The target is a type II toxin-antitoxin mRNA interferase toxin of the RelE/StbE family, from Pseudomonadota.

Target sequence: MKLIWARPSAADRRAIRDYIAQENPAAALALDELFSEKALLLTKHPGIGRPGRIVGTRELVIQRNYILIYRVIGGVVRVLGLVHAARQWPPTP

Starting antibody Fv, numbered sequentially along each chain: VH: QVQLVQSGAEVKKPGSSVKVSCKASGYTFTKAWINWVRQAPGQGLEYLGIIEPEKGQTNYNEKFKGRVTITADKSTSTAYMELSSLRSEDTAVYYCARIRYLPRFPYLGFSVWGQGTMVTVSS VL: DVVMTQSPLSLPVTLGQPASISCRSSQSLVRGKGDSDLYWFQQRPGQSPRRLIYQVSDRSSGVPDRFSGSGSGTDFTLKISRVEAEDVGVYYCMQPTKGPVTFGQGTKLEIK

Here is the predicted structure of the unmutated complex.
Amino acid sequence: MKLIWARPSAADRRAIRDYIAQENPAAALALDELFSEKALLLTKHPGIGRPGRIVGTRELVIQRNYILIYRVIGGVVRVLGLVHAARQWPPTP
Amino acid sequence: QVQLVQSGAEVKKPGSSVKVSCKASGYTFTKAWINWVRQAPGQGLEYLGIIEPEKGQTNYNEKFKGRVTITADKSTSTAYMELSSLRSEDTAVYYCARIRYLPRFPYLGFSVWGQGTMVTVSS
Amino acid sequence: DVVMTQSPLSLPVTLGQPASISCRSSQSLVRGKGDSDLYWFQQRPGQSPRRLIYQVSDRSSGVPDRFSGSGSGTDFTLKISRVEAEDVGVYYCMQPTKGPVTFGQGTKLEIK
């Protein structure tokens, strides 16, 4: 199967990388490589994600509460987004 | 370079108040939140509270509610922590520390701390 | 509030030997999809706390790889594979996930 990162998902990757790099540049690169590896895994095992919140999408949970949102159409895995799902602290006023 | 620079040491009498400043530099002040933590001599770290500087919204540790007030001045990129009705048990080093927050991103921080402000409460 | 309990509170170690510090939380620190969030700090004498580990196992920039963090849920560990003289200080775990931020009591590491 082929892998495509849609423009919004590529932007998500860059935003996460830049955000983490302010804490630790090496950790930002390692996390970004993990995203690439997990997305490539979908080309071999496209069904390992679960049905997504949006009809026709699937979601792969990656460590530290990151979620790859993707679709499989015609032998192509298309990554639609990459988001961080959990935020309980600090409390919002 | 991201820095938090705190005001100098203070000696206070019981029953008075102290106000410690924490001046931020090297980042956009309203893009991160400021925490306050203290450490009594020979003791561990104790959390006081947090401020979101854009709107001035706060959350306090319940132990200090009613005695602690945290504020921020956007024009000077400075956060303040005021502790009232001081007791000898409030003798401690007071630290500010930064935590970053953006929507859809994890909270990350506590990598940048102020140098600490010693507050001594004695008769 | 989440109570963070460290063990041991005092840790004398022979130079070059491994060290291990336990941190246990009174509530699970799991967030969302199964990841936990926990920090480790080092405080050398007379200094501000220094972040060593964030998100359970991620080393801060400039932290030697002899430091490692692990654990999940309620049970977390900081390991130093070979203690060096510069590692003397007090180590704290901290959770920022549940309610107000809370710290462990600290573990004082000393060279025998």

Every structure and binding outcome described here is computed, not measured.

## Variant 1: VL G34A

G34A adds a methyl group in CDR-L1. The starting design has no reliable placement on the target, so the contacts of VL Gly34 are unknown. With this edit, the target is predicted to be held about as tightly. The placement stays uncertain, and the starting design remains the parent, the best design so far.

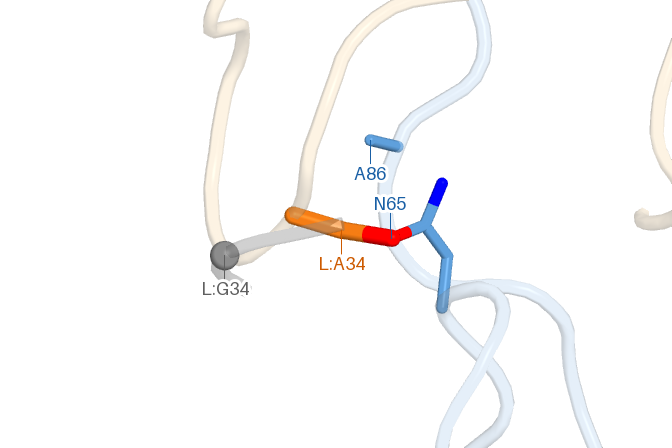
VL G34A near target Asn65 and Ala86, with the old side chain gray, the new one orange and target residues blue. In every panel, a dashed line is a polar contact in that particular model; the text follows the consensus of the predictions, so the two can differ.

## Variant 2: VH L108R

L108R puts a positive charge in CDR-H3, replacing a leucine whose partners are also unknown. The predicted effect on binding is neutral. No trustworthy pose emerges, and the parent stays.

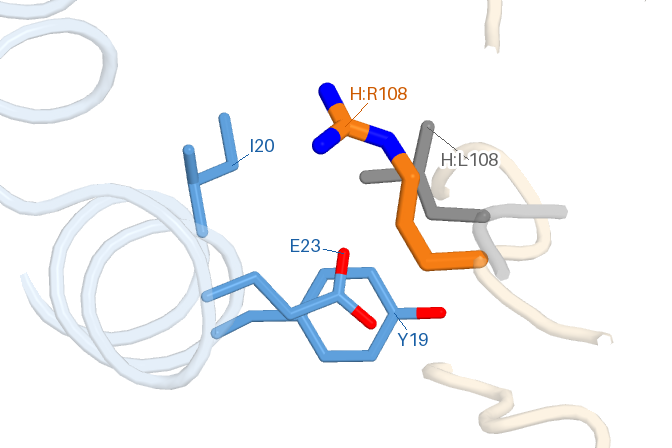
VH L108R near target Tyr19, Ile20 and Glu23.

## Variant 3: VH R104I

R104I trades a CDR-H3 arginine for a branched hydrophobic residue. Following the edit, predicted binding is reduced. Neither model is reliable enough to say why.

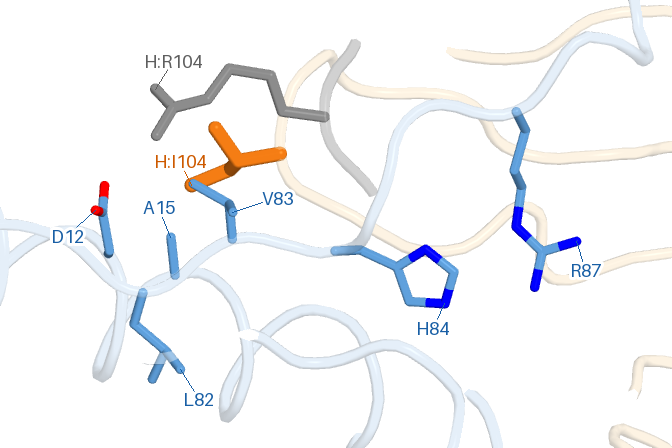
VH R104I near target Asp12, Val83 and His84.

## Variant 4: VH Y107L

Y107L replaces a CDR-H3 tyrosine, again without known contacts, with the smaller leucine. The target is expected to be held more tightly, and this variant becomes the parent.

The antibody now has a credible pose, in which VH Leu107 rests against target Gln88 and hydrogen-bonds to it through its own backbone. Leucine may fit where a bulky phenol ring keeps the loop from settling.

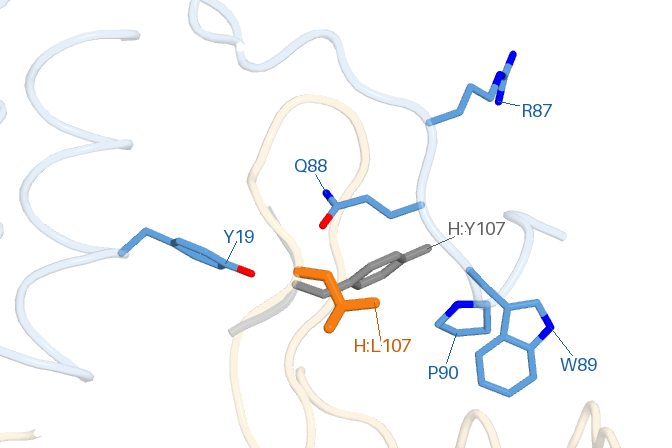
VH Y107L near target Gln88, Trp89 and Pro90.

## Variant 5: VH R100Q and VL K98I

These edits remove two positive charges. In CDR-H3, VH Arg100 forms a salt bridge with target Glu23, lies against target Tyr19 and Gln22, and hydrogen-bonds with that tyrosine. In CDR-L3, VL Lys98 only grazes target Trp89.

The pair is predicted to be strongly unfavorable for binding, and the pose becomes uncertain. The arginine has more to lose, but this variant cannot separate the two edits.

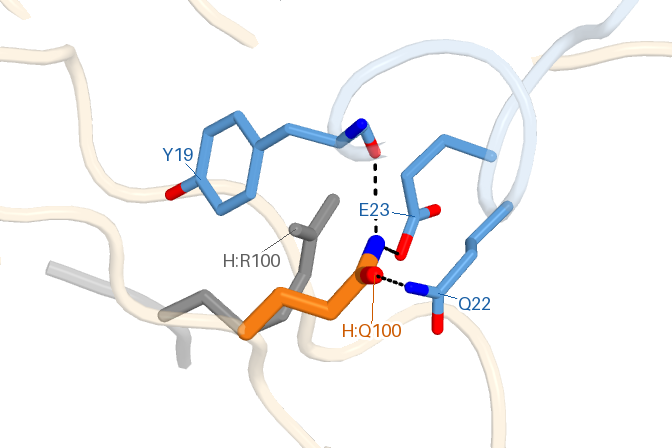
VH R100Q near target Tyr19, Gln22 and Glu23.

## Variant 6: VH L107P

L107P puts proline where VH Leu107 meets target Gln88. Following the edit, modelled binding falls sharply, and no dependable pose remains. Proline restricts the backbone and lacks leucine's reach. Since tyrosine also fares poorly, the site probably suits a flexible, medium-sized hydrophobic residue.

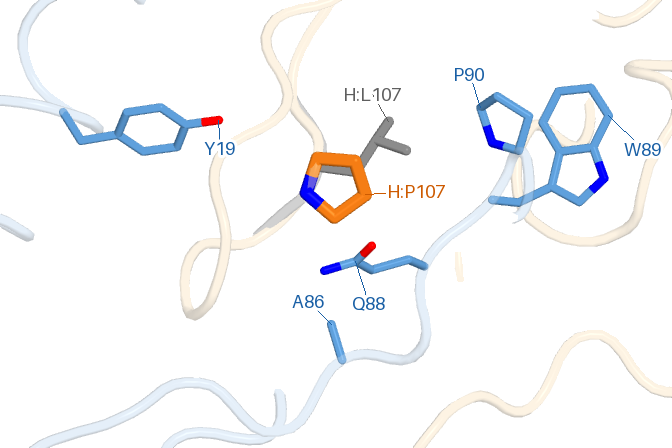
VH L107P near target Gln88, Trp89 and Pro90.

## Variant 7: VH P106M

P106M replaces the neighboring proline, which nestles among target Tyr19, Tyr66 and His84 and makes a backbone hydrogen bond to the first of these. The target is predicted to be held far more weakly. The model loses its clear placement, perhaps because proline both shapes CDR-H3 and fits compactly against these rings, whereas methionine is long and flexible.

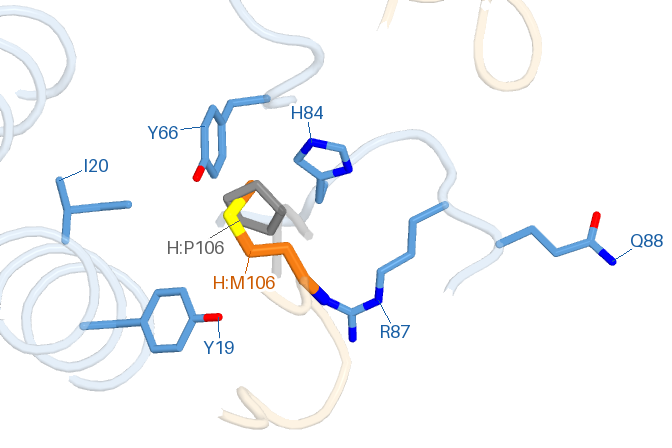
VH P106M near target Tyr19, Tyr66 and His84.

## Variant 8: VH R98Y

R98Y changes the base of CDR-H3, where VH Arg98 just brushes target Gln22. The computed effect is unfavorable for binding.

The tyrosine finds no lasting partner on the target. VH Arg104 gains a salt bridge with target Asp12 and VL Arg31 a hydrogen bond to target Gln88, but VH Arg100 loses its bond to the backbone of target Tyr19. The original arginine may help position the loop.

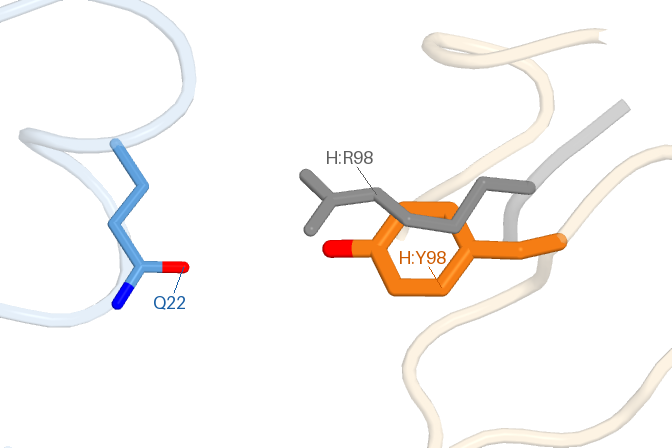
VH R98Y near target Gln22.

## Variant 9: VL K33D

K33D reverses a charge in CDR-L1. VL Lys33 lies against target Val61, Asn65 and Ile67, bonds to the asparagine through its backbone, and sits near the like-charged target Arg50.

Following the edit, predicted binding is essentially unaltered, so the parent stays. Aspartate only skims target Val61 and Asn65, and the lost packing may cancel any relief from repulsion.

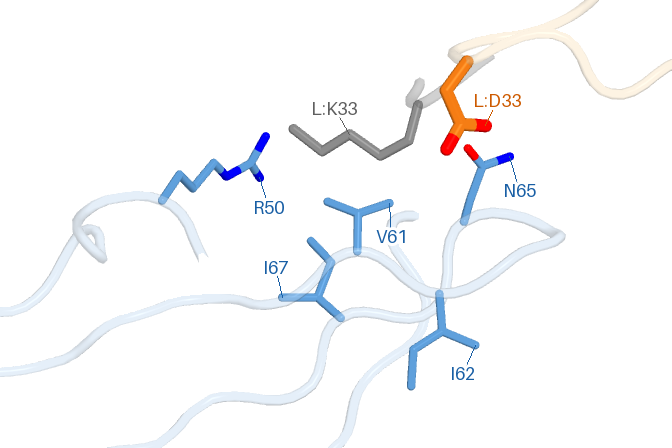
VL K33D near target Arg50, Val61 and Asn65.

## Variant 10: VH R100F

R100F puts an aromatic ring where VH Arg100 engages target Tyr19, Gln22 and Glu23. Should it be adopted, the target is expected to be held more weakly.

Phenylalanine touches all three residues and keeps the hydrogen bond made by its own backbone. The salt bridge and the bond to the target's backbone are gone, which suggests that packing alone cannot replace arginine's charged tip.

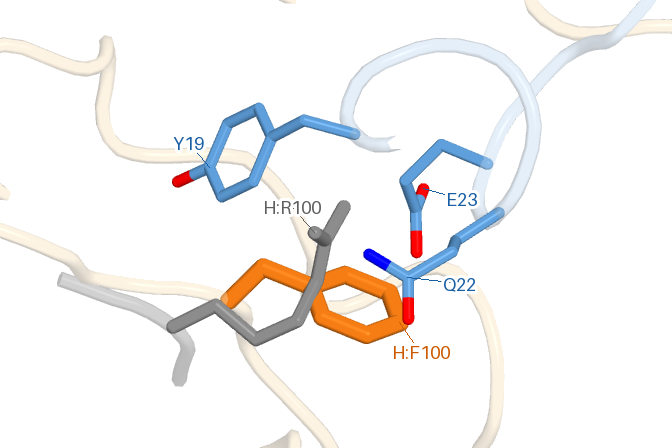
VH R100F near target Tyr19, Gln22 and Glu23.

## Variant 11: VH Q57K

Q57K adds a positive charge in CDR-H2, where VH Gln57 leans on target Pro93. The predicted effect is favorable for binding, and the edit joins the parent.

The lysine makes no consistent target contact in this model. Elsewhere, VH Ser111 gains a hydrogen bond to target Glu23 and VL Arg31 meets target Ala86, while VH Arg104 leaves target Val83. These scattered shifts do not clearly explain the gain.

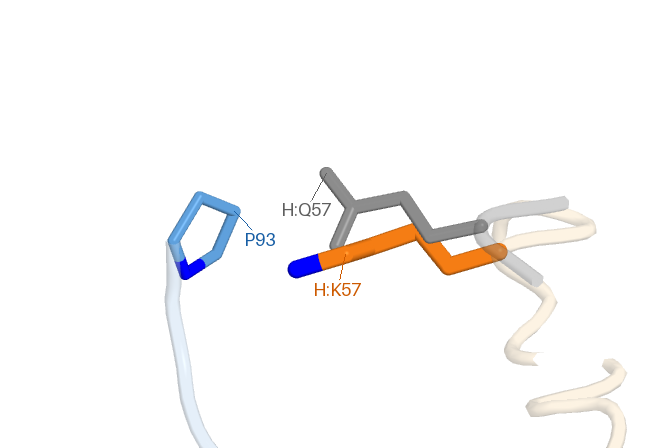
VH Q57K near target Pro93.

## Variant 12: VL P96V

P96V replaces a CDR-L3 proline that hardly reaches target Trp89. Following the edit, predicted binding is enhanced, making this the new parent.

Valine sits against the tryptophan, and this hydrophobic contact plausibly helps. VL Asp35 also gains hydrogen bonds to target Asn65 and His84. VH Trp33 and Tyr101 lose contact with target Pro90, and VH Leu107 gives up its backbone bond to target Gln88, so that bond appears dispensable.

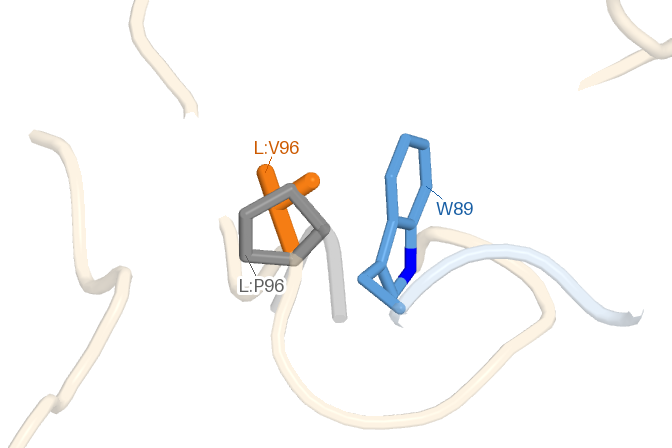
VL P96V near target Trp89.

## Variant 13: VH F105Y

F105Y adds a hydroxyl to a CDR-H3 ring that lies on helical target residues Ala15, Ile16 and Tyr19. The target is predicted to be held more weakly.

The ring keeps its partners, and VH Trp33 gains packing on target Trp89 and Pro90, but VL Asp35 loses its bond to target His84. One possible cost is placing a polar group against a largely nonpolar patch.

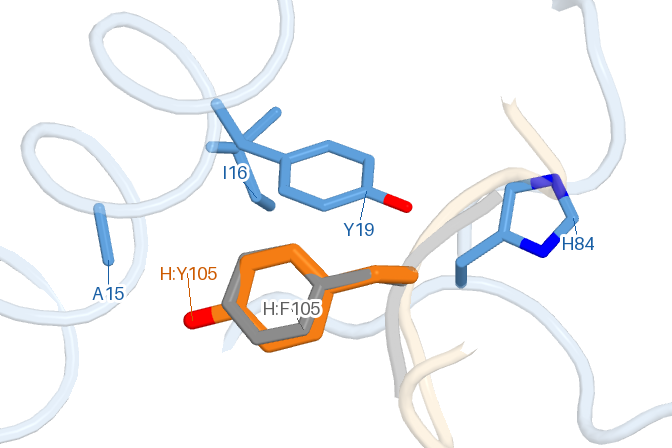
VH F105Y near target Ala15, Ile16 and Tyr19.

## Variant 14: VH S111Y

S111Y enlarges a CDR-H3 serine that, in this parent, only lightly touches target Glu23. The computed effect is strongly unfavorable for binding.

Tyrosine makes no better contact with the glutamate. Although VL Asp37 gains a salt bridge with target Arg87, VH Arg100 loses both its bridge to target Glu23 and its packing on target Gln22. The large ring probably crowds VH Arg100 out of position.

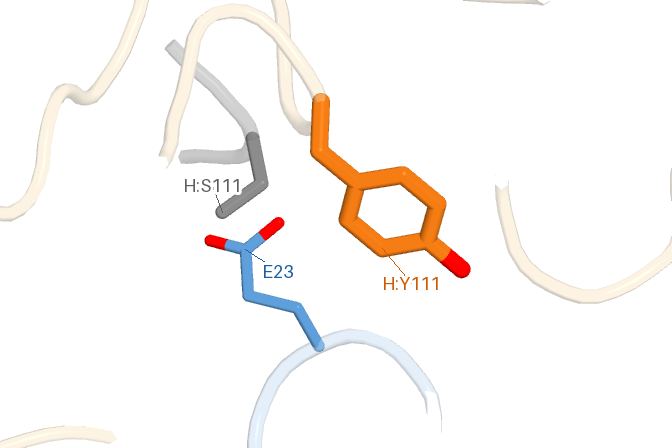
VH S111Y near target Glu23.

## Variant 15: VH R100N

R100N shortens and neutralizes VH Arg100, which now hydrogen-bonds to target Gln22 as well as holding target Tyr19 and Glu23. Following the edit, predicted binding is greatly reduced, with no reliable pose. Asparagine probably supplies neither arginine's charge pairing nor the broad packing that phenylalanine retains.

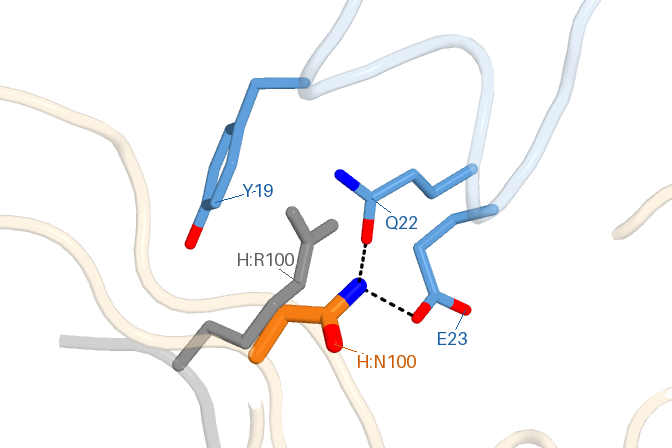
VH R100N near target Tyr19, Gln22 and Glu23.

## Variant 16: VL V96T and V101P

V96T and V101P replace two CDR-L3 valines that both rest on target Trp89. With the pair, the target is expected to be held more tightly, and both are kept.

Both new residues still contact the tryptophan, and VL Thr96 adds backbone and side-chain hydrogen bonds to target Arg87. VH Tyr47 gains a hydrogen bond to target Trp89, while VL Arg31 and Lys33 lose backbone bonds to target Asn65. Threonine offers valine's shape with a hydroxyl, and proline may steady the loop, but neither edit can be credited alone.

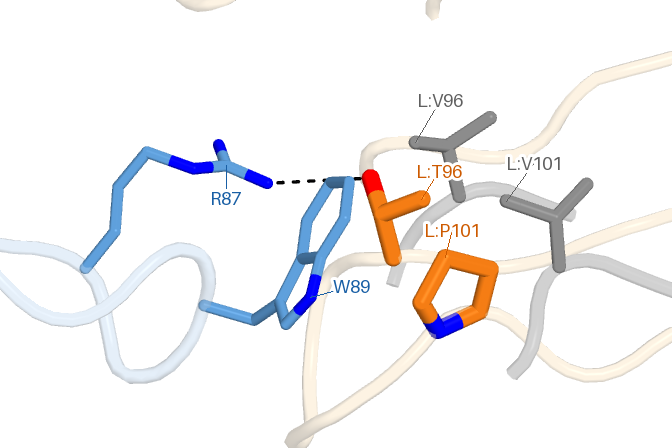
VL V96T and V101P near target Arg87 and Trp89.

## What this target wants

The best design is variant 16, carrying VH Q57K and Y107L with VL P96T and V101P. Its predicted binding is far better than the starting design's, and its interface is confidently modelled.

Final sequence: VH: QVQLVQSGAEVKKPGSSVKVSCKASGYTFTKAWINWVRQAPGQGLEYLGIIEPEKGKTNYNEKFKGRVTITADKSTSTAYMELSSLRSEDTAVYYCARIRYLPRFPLLGFSVWGQGTMVTVSS VL: DVVMTQSPLSLPVTLGQPASISCRSSQSLVRGKGDSDLYWFQQRPGQSPRRLIYQVSDRSSGVPDRFSGSGSGTDFTLKISRVEAEDVGVYYCMQTTKGPPTFGQGTKLEIK

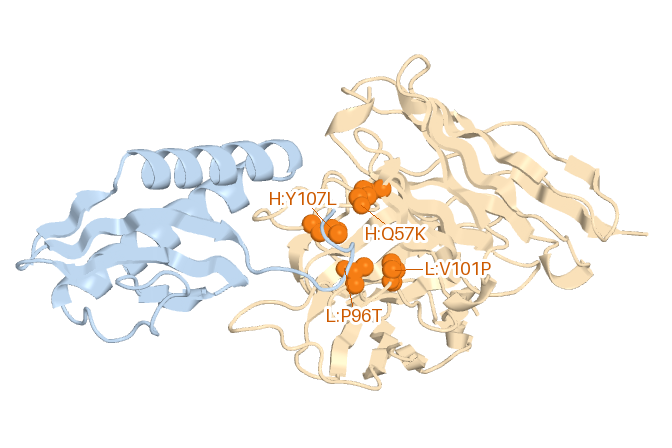
The final complex, with the target pale blue, the binder pale orange and side chains that differ from the start as orange spheres.

Along the target helix, the predictions favor arginine at VH 100 to pair with target Glu23, phenylalanine at VH 105 for the nonpolar patch, and proline at VH 106 among the aromatic rings. Leucine suits VH 107, where it ends up against target Arg87, Trp89 and Pro90.

Around target Trp89, they favor close packing edged with hydrogen bonds, supplied by VL Thr96 and Pro101 together with VH Tyr47 and Ile50. Lysine is preferred at VH 57 and touches target Pro93 in the final model. That model also pairs VL Asp35 and Asp58 with target Arg64, and VL Asp37 with target Arg87, though no variant tests these acidic residues.

The predictions argue against tyrosine at VH 98, 105, 107 or 111, neutral replacements for VH Arg100, isoleucine at VH 104, methionine at VH 106 and proline at VH 107.